Designing a helical minibinder against a restriction endonuclease subunit S

The target is a restriction endonuclease subunit S from Macrococcus, possibly one domain of the full protein, and the binder is a minibinder of 87 residues.

Target sequence: MRIEEVAQVSAGTLVSRLKEDSQGTTYYLYDQYAHAKDQMKYLDYKHEYKPVTVSDTKNLVFVEKDDLIVNLSSCEVAYPDDEHVGFILPYNYCKIVINDANEIAPNYIRSWFNESPEARKQLHLITQGASLVKKLSIQQIKQLNITLPDIERQRLIGKIYYSRQIIKFKQRHKQHLLDILISNTLYTGGKK

Starting binder sequence: MSNEELEDRIYELSDESGRDRRRLRQIFKDLYRLLKERDPDMAEAVARAHIRNMAFLGDGRTPEELYAFLESDEDDDDDDDDDDRWD

In silico complex, binder last:
Amino acid sequence: MRIEEVAQVSAGTLVSRLKEDSQGTTYYLYDQYAHAKDQMKYLDYKHEYKPVTVSDTKNLVFVEKDDLIVNLSSCEVAYPDDEHVGFILPYNYCKIVINDANEIAPNYIRSWFNESPEARKQLHLITQGASLVKKLSIQQIKQLNITLPDIERQRLIGKIYYSRQIIKFKQRHKQHLLDILISNTLYTGGKK
Amino acid sequence: MSNEELEDRIYELSDESGRDRRRLRQIFKDLYRLLKERDPDMAEAVARAHIRNMAFLGDGRTPEELYAFLESDEDDDDDDDDDDRWD
């Protein structure tokens, strides 16, 4: 089945054309830090989100609960934390909204995009390894072919994927702290 | 971050290793479920790998008990601090 048959795919906001108004409502821009965090990547630095104040929201695309957020440059898919719901979604992202969660499980489609051989082969053909074309289009995402096992199998595959992301996050966090501790211990000469 | 703060944080993460062990055990069970009818030889290979891995980690249960877990209907993933958006 094509992705467009099971989900709605829409582009984010063209932020360069936002009209700021100090009398409006303040929103935050969804960015690469938010997207990495929503993939359960361990991030070891503080980050401040960029605010924008606007009064006209007519043409804005927002991050909504249960959206799947695609980075069009990396082809990676994230599921937004509640912290990021209501952020303005910029044009270098798109969102995928599943039509029926009983037909396609959210964690299955996310795992399929991020690590399945079926997705990887198709995405590789589009980007051609060292290709100069580094950014996916909305139409290219819509045209991807996904094989859907029955919903019970999709949920098991998605559960295995989710559990692995938790383990990887905690292991990377611990390894990062160990690396810092060891480095501080080995290289104390200048501070001693 | 000071070395004392790093040591405390590393100790906390290591203390959580039991949850990671339970998650890994559940992953083996879910793999076994996926494979049992489609590829029973691979399902048995997964079961043997699970038993061997748990013995290596000093789990303490017998091979029979570990195998019974794979066959049971009960899950063993207690995730109080997990993000439920993944359900």
């Amino acid at each position: 089945m094509r992705i467009e048959e099971v989900a709605q795919v829409s582009a984010g906001t063209l932020v360069s054309r936002l009209k700021e108004d100090s009398q409006g409502t303040t929103y935050y821009l969804y960015d690469q830090y938010a997207h990495a965090k929503d993939q359960m990547k361990y991030l070891d630095y503080k980050h401040e989100y960029k605010p924008v104040t606007v009064s006209d929201t007519k043409n804005l695309v927002f991050v909504e609960k249960d959206d799947l957020i695609v980075n069009l440059s990396s082809c990676e898919v994230a599921y937004p934390d509640d912290e990021h719901v209501g952020f303005i979604l910029p044009y270098n992202y798109c969102k995928i909204v599943i039509n029926d969660a009983n037909e396609i499980a959210p964690n299955y489609i996310r795992s399929w995009f991020n690590e399945s051989p079926e997705a990887r082969k198709q995405l590789h053909l589009i980007t051609q390894g060292a290709s100069l074309v580094k950014k996916l289009s909305i139409q290219q995402i819509k045209q991807l072919n996904i094989t859907l096992p029955d919903i019970e199998r999709q949920r098991l595959i998605g559960k295995i994927y989710y559990s692995r992301q938790i383990i990887k996050f905690k292991q990377r966090h611990k390894q990062h702290l160990l690396d810092i501790l060891i480095s501080n211990t080995l290289y104390t000469g200048g501070k001693k | 971050m000071s070395n004392e703060e790093l040591e405390d944080r590393i100790y906390e993460l290591s203390d959580e290793s039991g949850r990671d062990r339970r998650r890994l055990r559940q992953i083996f069970k879910d793999l076994y479920r996926l494979l049992k009818e489609r590829d029973p030889d691979m399902a048995e290979a997964v079961a043997r790998a699970h038993i061997r891995n748990m013995a290596f980690l000093g789990d303490g249960r017998t091979p029979e008990e570990l195998y019974a877990f794979l066959e049971s209907d009960e899950d063993d993933d207690d995730d109080d601090d997990d993000d439920d958006r993944w359900d």

The structures and the effects on binding described here are computed by prediction models, not measured, and are best read as reasonable guesses.

The first variant is L6M + R9L + R38S, all on the binder's first helix. Mutant L6M + R9L + R38S: target binding is predicted to be diminished, so the starting design remains the template. In the template, L6 packs against the target's L177, I180 and L181, R9 grazes H173 and L177, and R38 lies against R153 despite their like charges. The model does not place the variant reliably, so its new contacts are unknown. Shortening R38 removes a charge clash, yet any such relief does not show in the outcome, and the three effects cannot be separated.

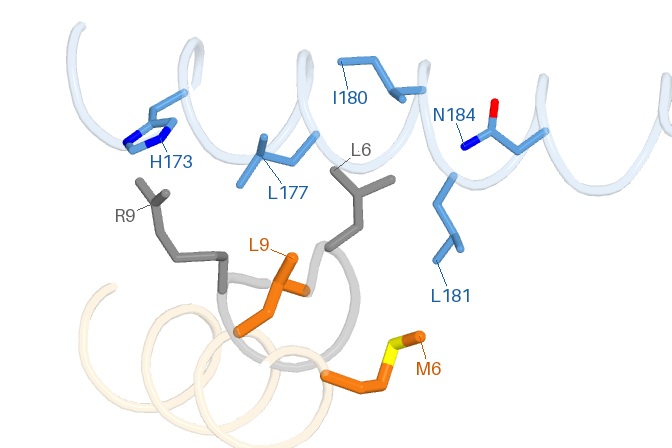
Close-up of L6M and R9L, with the variant laid onto the earlier design's pose: old side chains gray, new ones orange, and the target's H173, L177, I180, L181 and N184 blue. These views use one predicted model apiece and draw its polar contacts as dashes; the text counts only contacts that most of the models share.

The second variant combines L13Q on helix 1 with D75T and R85Y in the C-terminal loop. For the L13Q + D75T + R85Y variant, predicted binding to the target probably deteriorates, and the template stays as it was. Before the change, L13 packs on the target's H173 and K174, D75 forms a salt bridge with K159, and R85 packs on Y79 and hydrogen-bonds to its backbone. No dependable pose shows what replaces these contacts. Threonine carries no charge, so it cannot keep the salt bridge to K159, which may account for part of the loss.

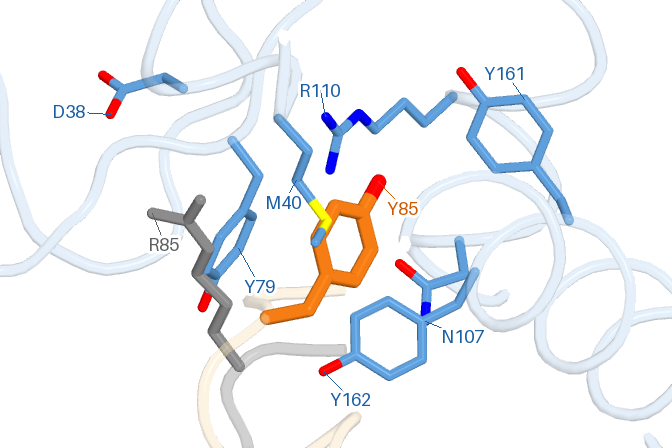
Close-up of R85Y, with the variant laid onto the earlier design's pose, near the target's Y79, M40 and Y162.

The third variant is S17T + L34Y, again on helix 1. S17T + L34Y within the binding region of the binder is predicted to favor binding to the target, by a large margin, and both substitutions pass into the template. S17 has no steady contact, whereas T17 packs on the target's K170. L34 packs on R153, L156 and I157 and makes a backbone hydrogen bond to R153; Y34 instead packs on D150, E152 and L156 and hydrogen-bonds to D150. The binder also shifts in its pose, and R23 leaves I166, I167 and the like-charged K170. Tyrosine offers both an aromatic face and a polar hydroxyl, which plausibly suits a patch where acids sit beside a leucine, though the share of each substitution is not resolved.

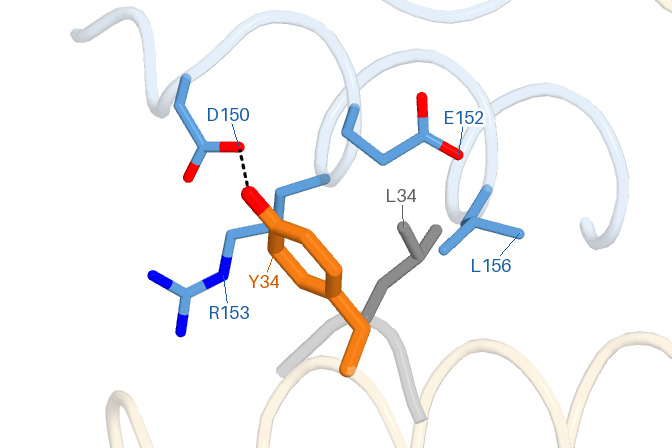
Close-up of L34Y, with the old binder laid onto the new pose, beside the target's D150, E152, R153 and L156.

Next comes R22K + F28Y + F56A, with the first two on helix 1 and the third on helix 2. The R22K + F28Y + F56A variant's affinity for the target is estimated to be higher than that of the running best, and all three substitutions are carried forward. None changes its own listed contacts: residues 22 and 56 touch nothing steadily before or after, and residue 28 packs on the target's I160 either way. The gains lie elsewhere. N3 hydrogen-bonds to the backbone of G190, N53 packs on R164, and the backbone of L57 hydrogen-bonds to Q171. A small adjustment of the binder may be responsible, but nothing here shows which substitution prompts it.

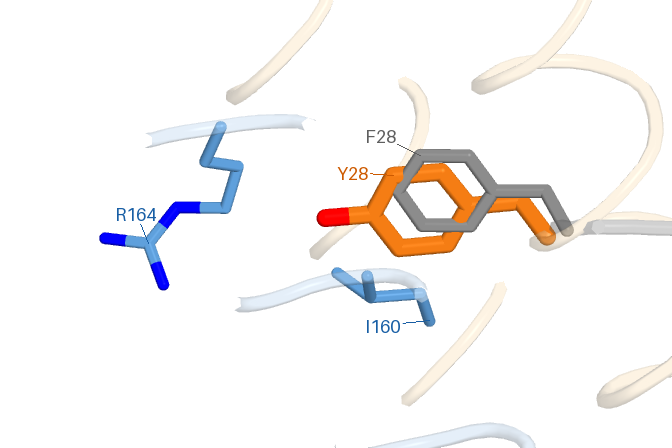
Close-up of F28Y, with the target's I160 and R164.

The variant S14E + E16R + D39Y changes charge at three places, two on helix 1 and one in the loop after it. With S14E + E16R + D39Y, predicted binding comes out about equal to the running best, and the template is unchanged. S14 hydrogen-bonds to the target's K174, and E14 forms a salt bridge with it. E16 has a salt bridge with K170, while R16 still packs there but brings like charge. D39 gives up its salt bridge with R153, Y39 only grazing that residue. The attraction gained at K174 may offset the charges lost or opposed at K170 and R153.

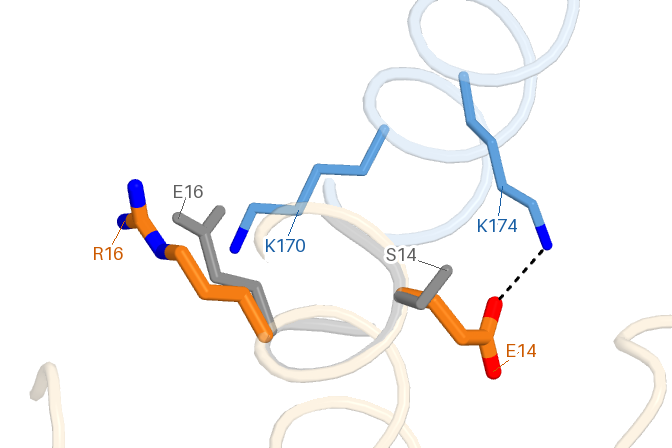
Close-up of S14E and E16R, facing the target's K174 and K170.

D20R + L24F + D30F follows, all on helix 1. Mutant D20R + L24F + D30F: target binding is predicted to be strongly diminished, and the template is kept. D20 packs on the target's I167 and forms a salt bridge with K170; R20 packs on I166 and I167 without that bridge. F24 keeps I160 but exchanges S163 and I167 for R164, and F30 loses even the light touch D30 has on L156. Y34 also loses its contacts with D150. Placing a basic side chain where an acid had paired with a lysine is a likely part of the cost, though three changes are made at once.

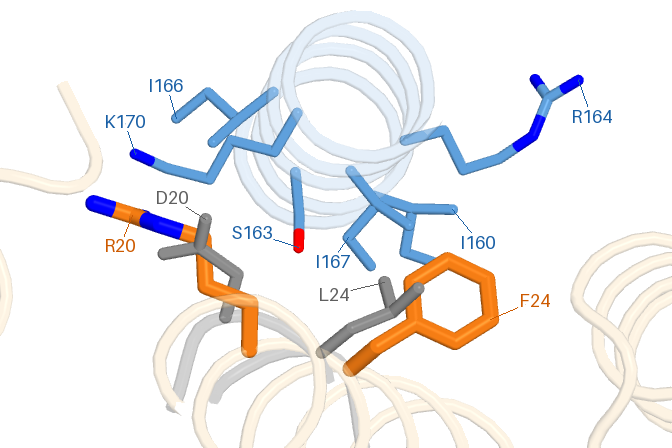
Close-up of D20R and L24F, among the target's I160, S163, R164, I167 and K170.

Y28K + D30Q + L31K places two lysines and a glutamine on helix 1. For the Y28K + D30Q + L31K variant, predicted binding to the target probably deteriorates, and the template stands. K28 still packs on the target's I160, Q30 still brushes L156, and K31 packs on L156 and now I160 as well. N3 loses its hydrogen bond to the backbone of G190, and N53 its packing on R164. The contacts at the changed positions hardly explain the drop; charged lysine is simply a less natural partner than tyrosine or leucine for these greasy residues.

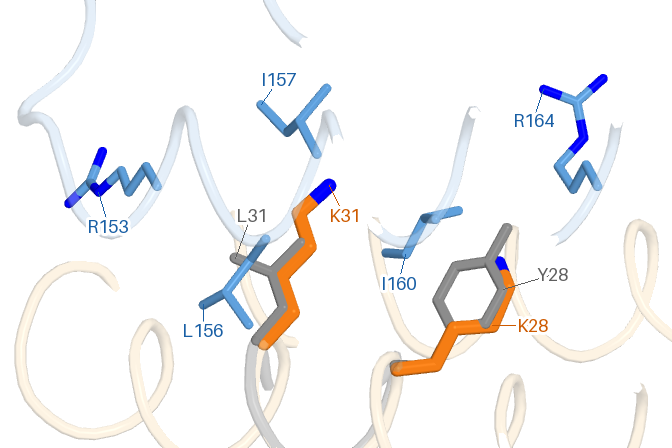
Close-up of Y28K and L31K, near the target's L156 and I160.

I10Y + T17W + Y34K spans much of helix 1. I10Y + T17W + Y34K within the binding region of the binder is predicted to disfavor binding to the target, so it is not carried forward. I10 packs on the target's K174, L177, L178 and L181, but Y10 keeps only K174 and L178. W17 trades K170 for I167, Q171 and K174. K34 gains a salt bridge with E152 while losing the hydrogen bond to D150, to which R38 now forms a salt bridge. The lost leucine contacts at position 10 may outweigh the new charge pairs.

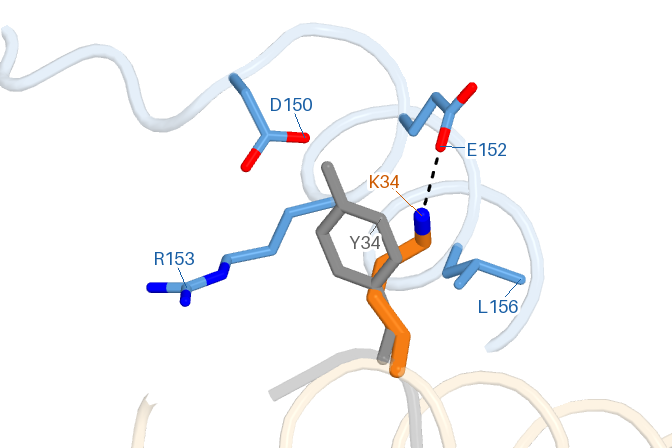
Close-up of Y34K, beside the target's D150, E152 and L156.

D20S + L35F changes two more helix 1 positions. The D20S + L35F variant's affinity for the target is estimated to be far lower than that of the running best, which remains the template. D20 packs on the target's I167 and pairs with K170, and L35 packs on R153. The variant has no trustworthy pose, so its contacts cannot be described. Serine has no charge to offer K170, a plausible contribution, but the effect of L35F cannot be told apart.

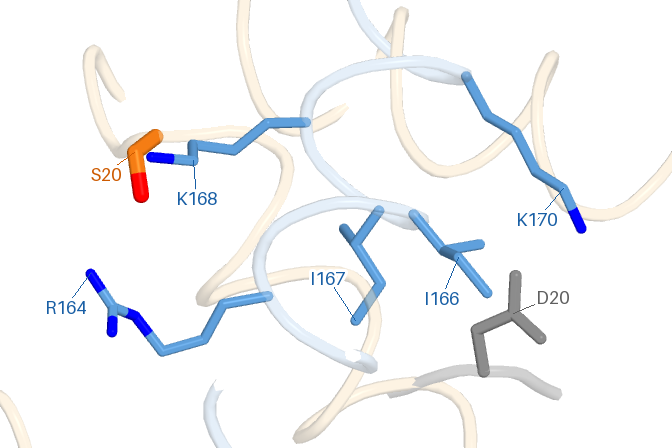
Close-up of D20S, with the variant laid onto the earlier design's pose, near the target's I167 and K170.

T17Q + M42R + N53W joins one substitution on helix 1 to two on helix 2. With T17Q + M42R + N53W, predicted binding comes out weaker than for the running best, and the template does not change. T17 packs on the target's K170; Q17 hydrogen-bonds to K174 instead. M42 lightly touches R153, and R42 has no steady contact, as might be expected between like charges. W53 packs on R164 just as N53 does. I10 loses L181, and the L57 backbone loses its hydrogen bond to Q171.

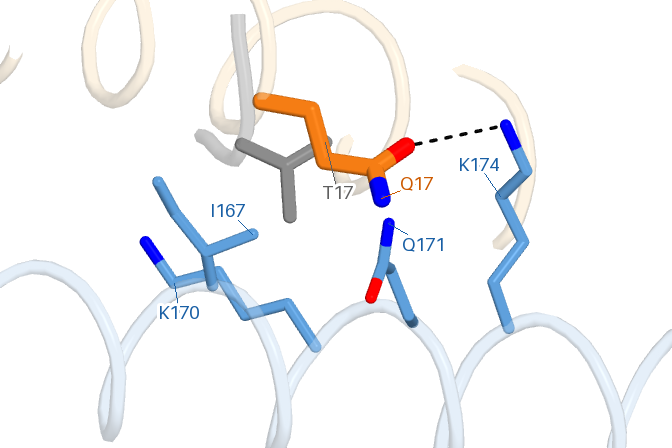
Close-up of T17Q, with the target's K170 and K174.

L6M + I27F + Y34F leaves three nonpolar side chains on helix 1. Mutant L6M + I27F + Y34F: target binding is predicted to be greatly diminished, and the template is retained. M6 keeps the target's L177 and I180 but not L181. F27 holds K159 and I160 and adds L156. F34, however, has no steady contact, where Y34 packs on D150, E152 and L156. Without the hydroxyl, phenylalanine cannot make the hydrogen bond to D150, a probable part of the loss.

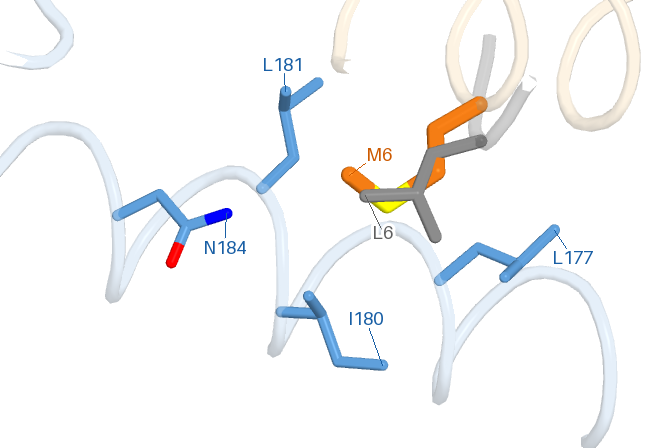
Close-up of L6M, against the target's L177, I180 and L181.

E4L + R9Q + Y34F also lies wholly on helix 1. For the E4L + R9Q + Y34F variant, predicted binding to the target probably deteriorates, and by a wide margin; the template holds. E4 has no steady contact in the template, R9 packs on the target's L177, and Y34 makes the D150 contacts already described. The variant's pose is too uncertain to read. The missing tyrosine hydroxyl again offers a reasonable partial explanation, with the other two changes unresolved.

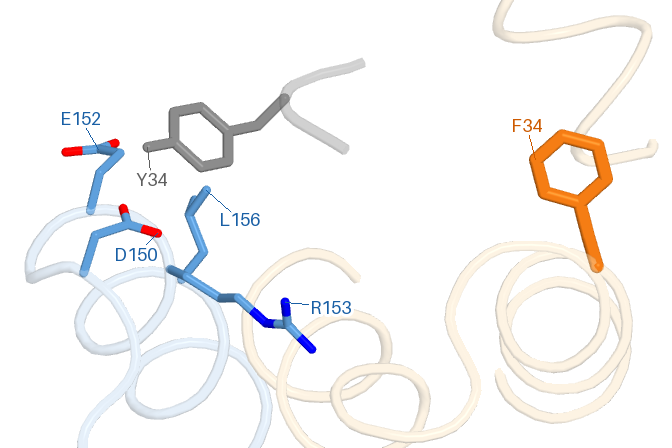
Close-up of Y34F, with the variant laid onto the earlier design's pose, near the target's D150, E152 and L156.

D20E + R21K keeps the charge type at both of its helix 1 positions. D20E + R21K within the binding region of the binder is predicted to have a neutral influence on binding to the target, and the template stays. E20 loses the salt bridge with the target's K170 but hydrogen-bonds to S163 and packs on S163, I166 and I167. K21 grazes I167, as R21 did, without reaching Q171. The new contacts of the longer acid may compensate for the lost pairing, even as T17, N53 and L57 each lose a contact.

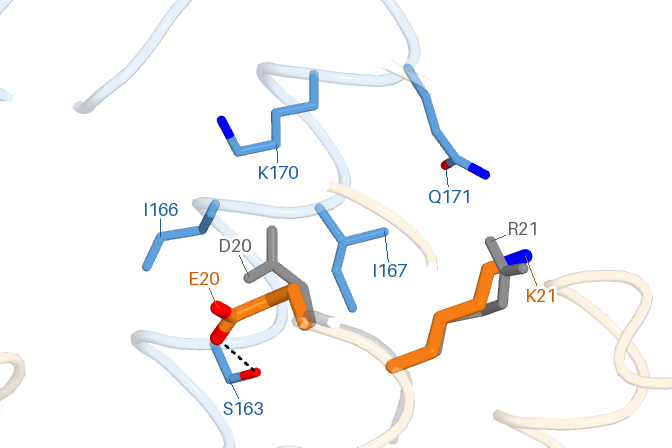
Close-up of D20E and R21K, around the target's S163, I166, I167 and K170.

L13V + L24F + L57F reshapes nonpolar side chains on both helices. The L13V + L24F + L57F variant's affinity for the target is estimated to be lower than that of the running best, so the template is kept. V13 packs on the target's K170, H173 and K174, as L13 does. F24 keeps I160, S163 and I167 and adds R164; F57 keeps I167 and the backbone hydrogen bond to Q171 and adds R164 and K168. N3, T17 and N53 each lose a contact. The contacts at the changed positions do not explain the decline.

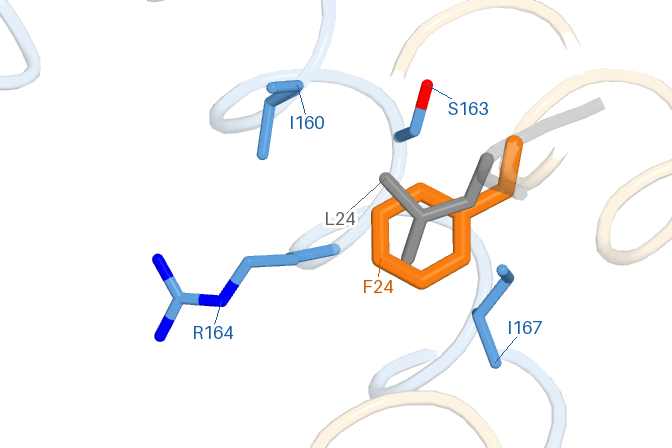
Close-up of L24F, with the target's I160, S163, R164 and I167.

E16D + Y28W + D39S touches helix 1 twice and the following loop once. With E16D + Y28W + D39S, predicted binding comes out about equal to the running best, and the template is unaltered. D16 packs on the target's K170 and keeps the salt bridge, and W28 packs on I160 as Y28 does. S39 loses the salt bridge between D39 and R153. Keeping an acid at 16 and an aromatic ring at 28 probably helps to preserve the interface.

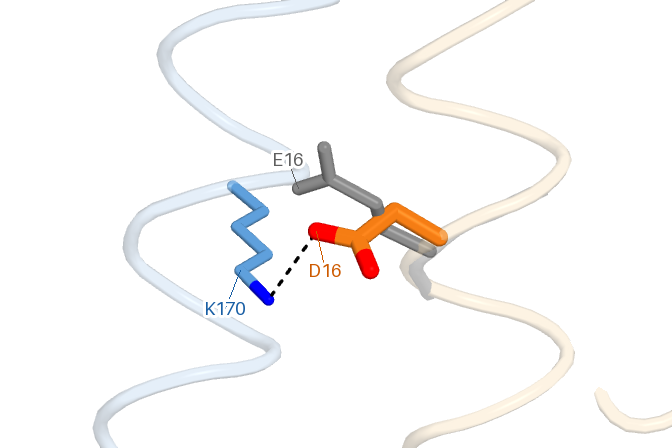
Close-up of E16D, facing the target's K170.

M42L + N53D lies on helix 2. Mutant M42L + N53D: target binding is predicted to be preserved, with no change of template. L42 skims the target's R153 much as M42 does. D53 packs on R164 like N53 and adds a salt bridge, a natural pairing of acid and base, though the prediction shows no clear benefit from it.

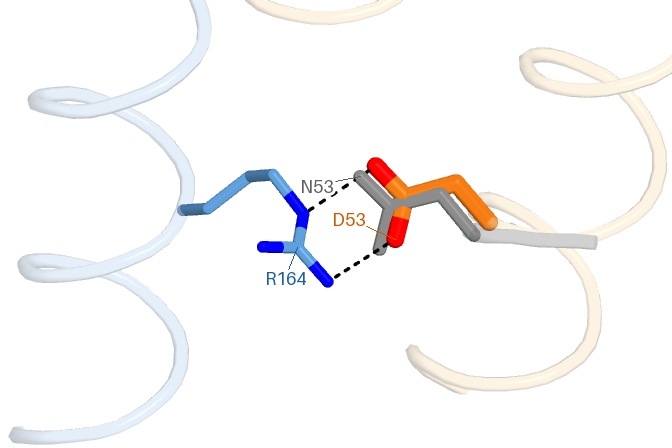
Close-up of N53D, with the target's R164.

I10V + N53P changes one position on each helix. For the I10V + N53P variant, predicted binding to the target probably deteriorates severely, and the template remains. V10 keeps the target's K174, L177 and L178 but no longer reaches L181, as a smaller side chain might not. P53 loses R164, and L57 loses both I167 and its backbone hydrogen bond to Q171. Proline fits poorly within a helix, so it may disturb helix 2, but the two substitutions are not separated.

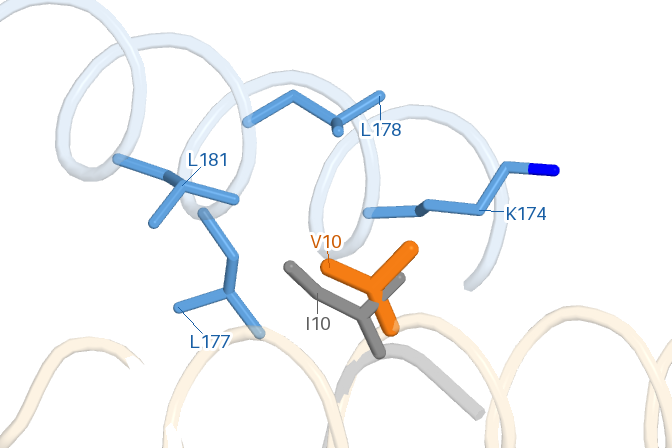
Close-up of I10V, among the target's K174, L177, L178 and L181.

The best design is therefore the start plus S17T, L34Y, R22K, F28Y and F56A, and it is predicted to bind far better than the start.

Final binder sequence: MSNEELEDRIYELSDETGRDRKRLRQIYKDLYRYLKERDPDMAEAVARAHIRNMAALGDGRTPEELYAFLESDEDDDDDDDDDDRWD

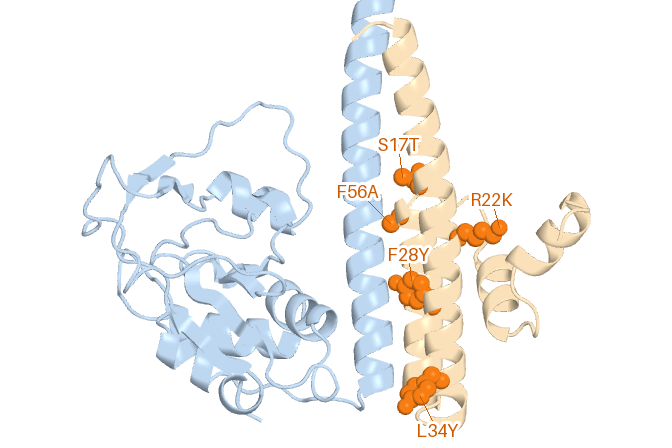
The whole final complex, with the target pale blue, the binder pale orange, and the side chains that differ from the start shown as orange spheres.

For this target, the predictions favor a first helix that is nonpolar toward the target's leucines and isoleucines and acidic toward its lysines. Binder positions 6, 10, 13 and 24 carry much of the nonpolar contact: leucine at 6, 13 and 24 and isoleucine at 10 serve best among the side chains tried, although every alternative arrived with other changes. Position 34 favors tyrosine, which meets D150, E152 and L156; phenylalanine and lysine there appear only in weaker variants. Position 28 accepts tyrosine or tryptophan against I160, while lysine appears in a weaker combination.

Position 20 favors an acid, aspartate or glutamate, near K170; arginine and serine both accompany large predicted losses. Position 16 is more forgiving, since aspartate holds the template's level, and so does arginine when glutamate at 14 pairs with K174. The salt bridge from D39 to R153 seems dispensable in the combinations tried. On helix 2, position 53 accepts asparagine or aspartate beside R164, and proline is best avoided there. Since most substitutions were tried together, these preferences are guides to be tested, one position at a time.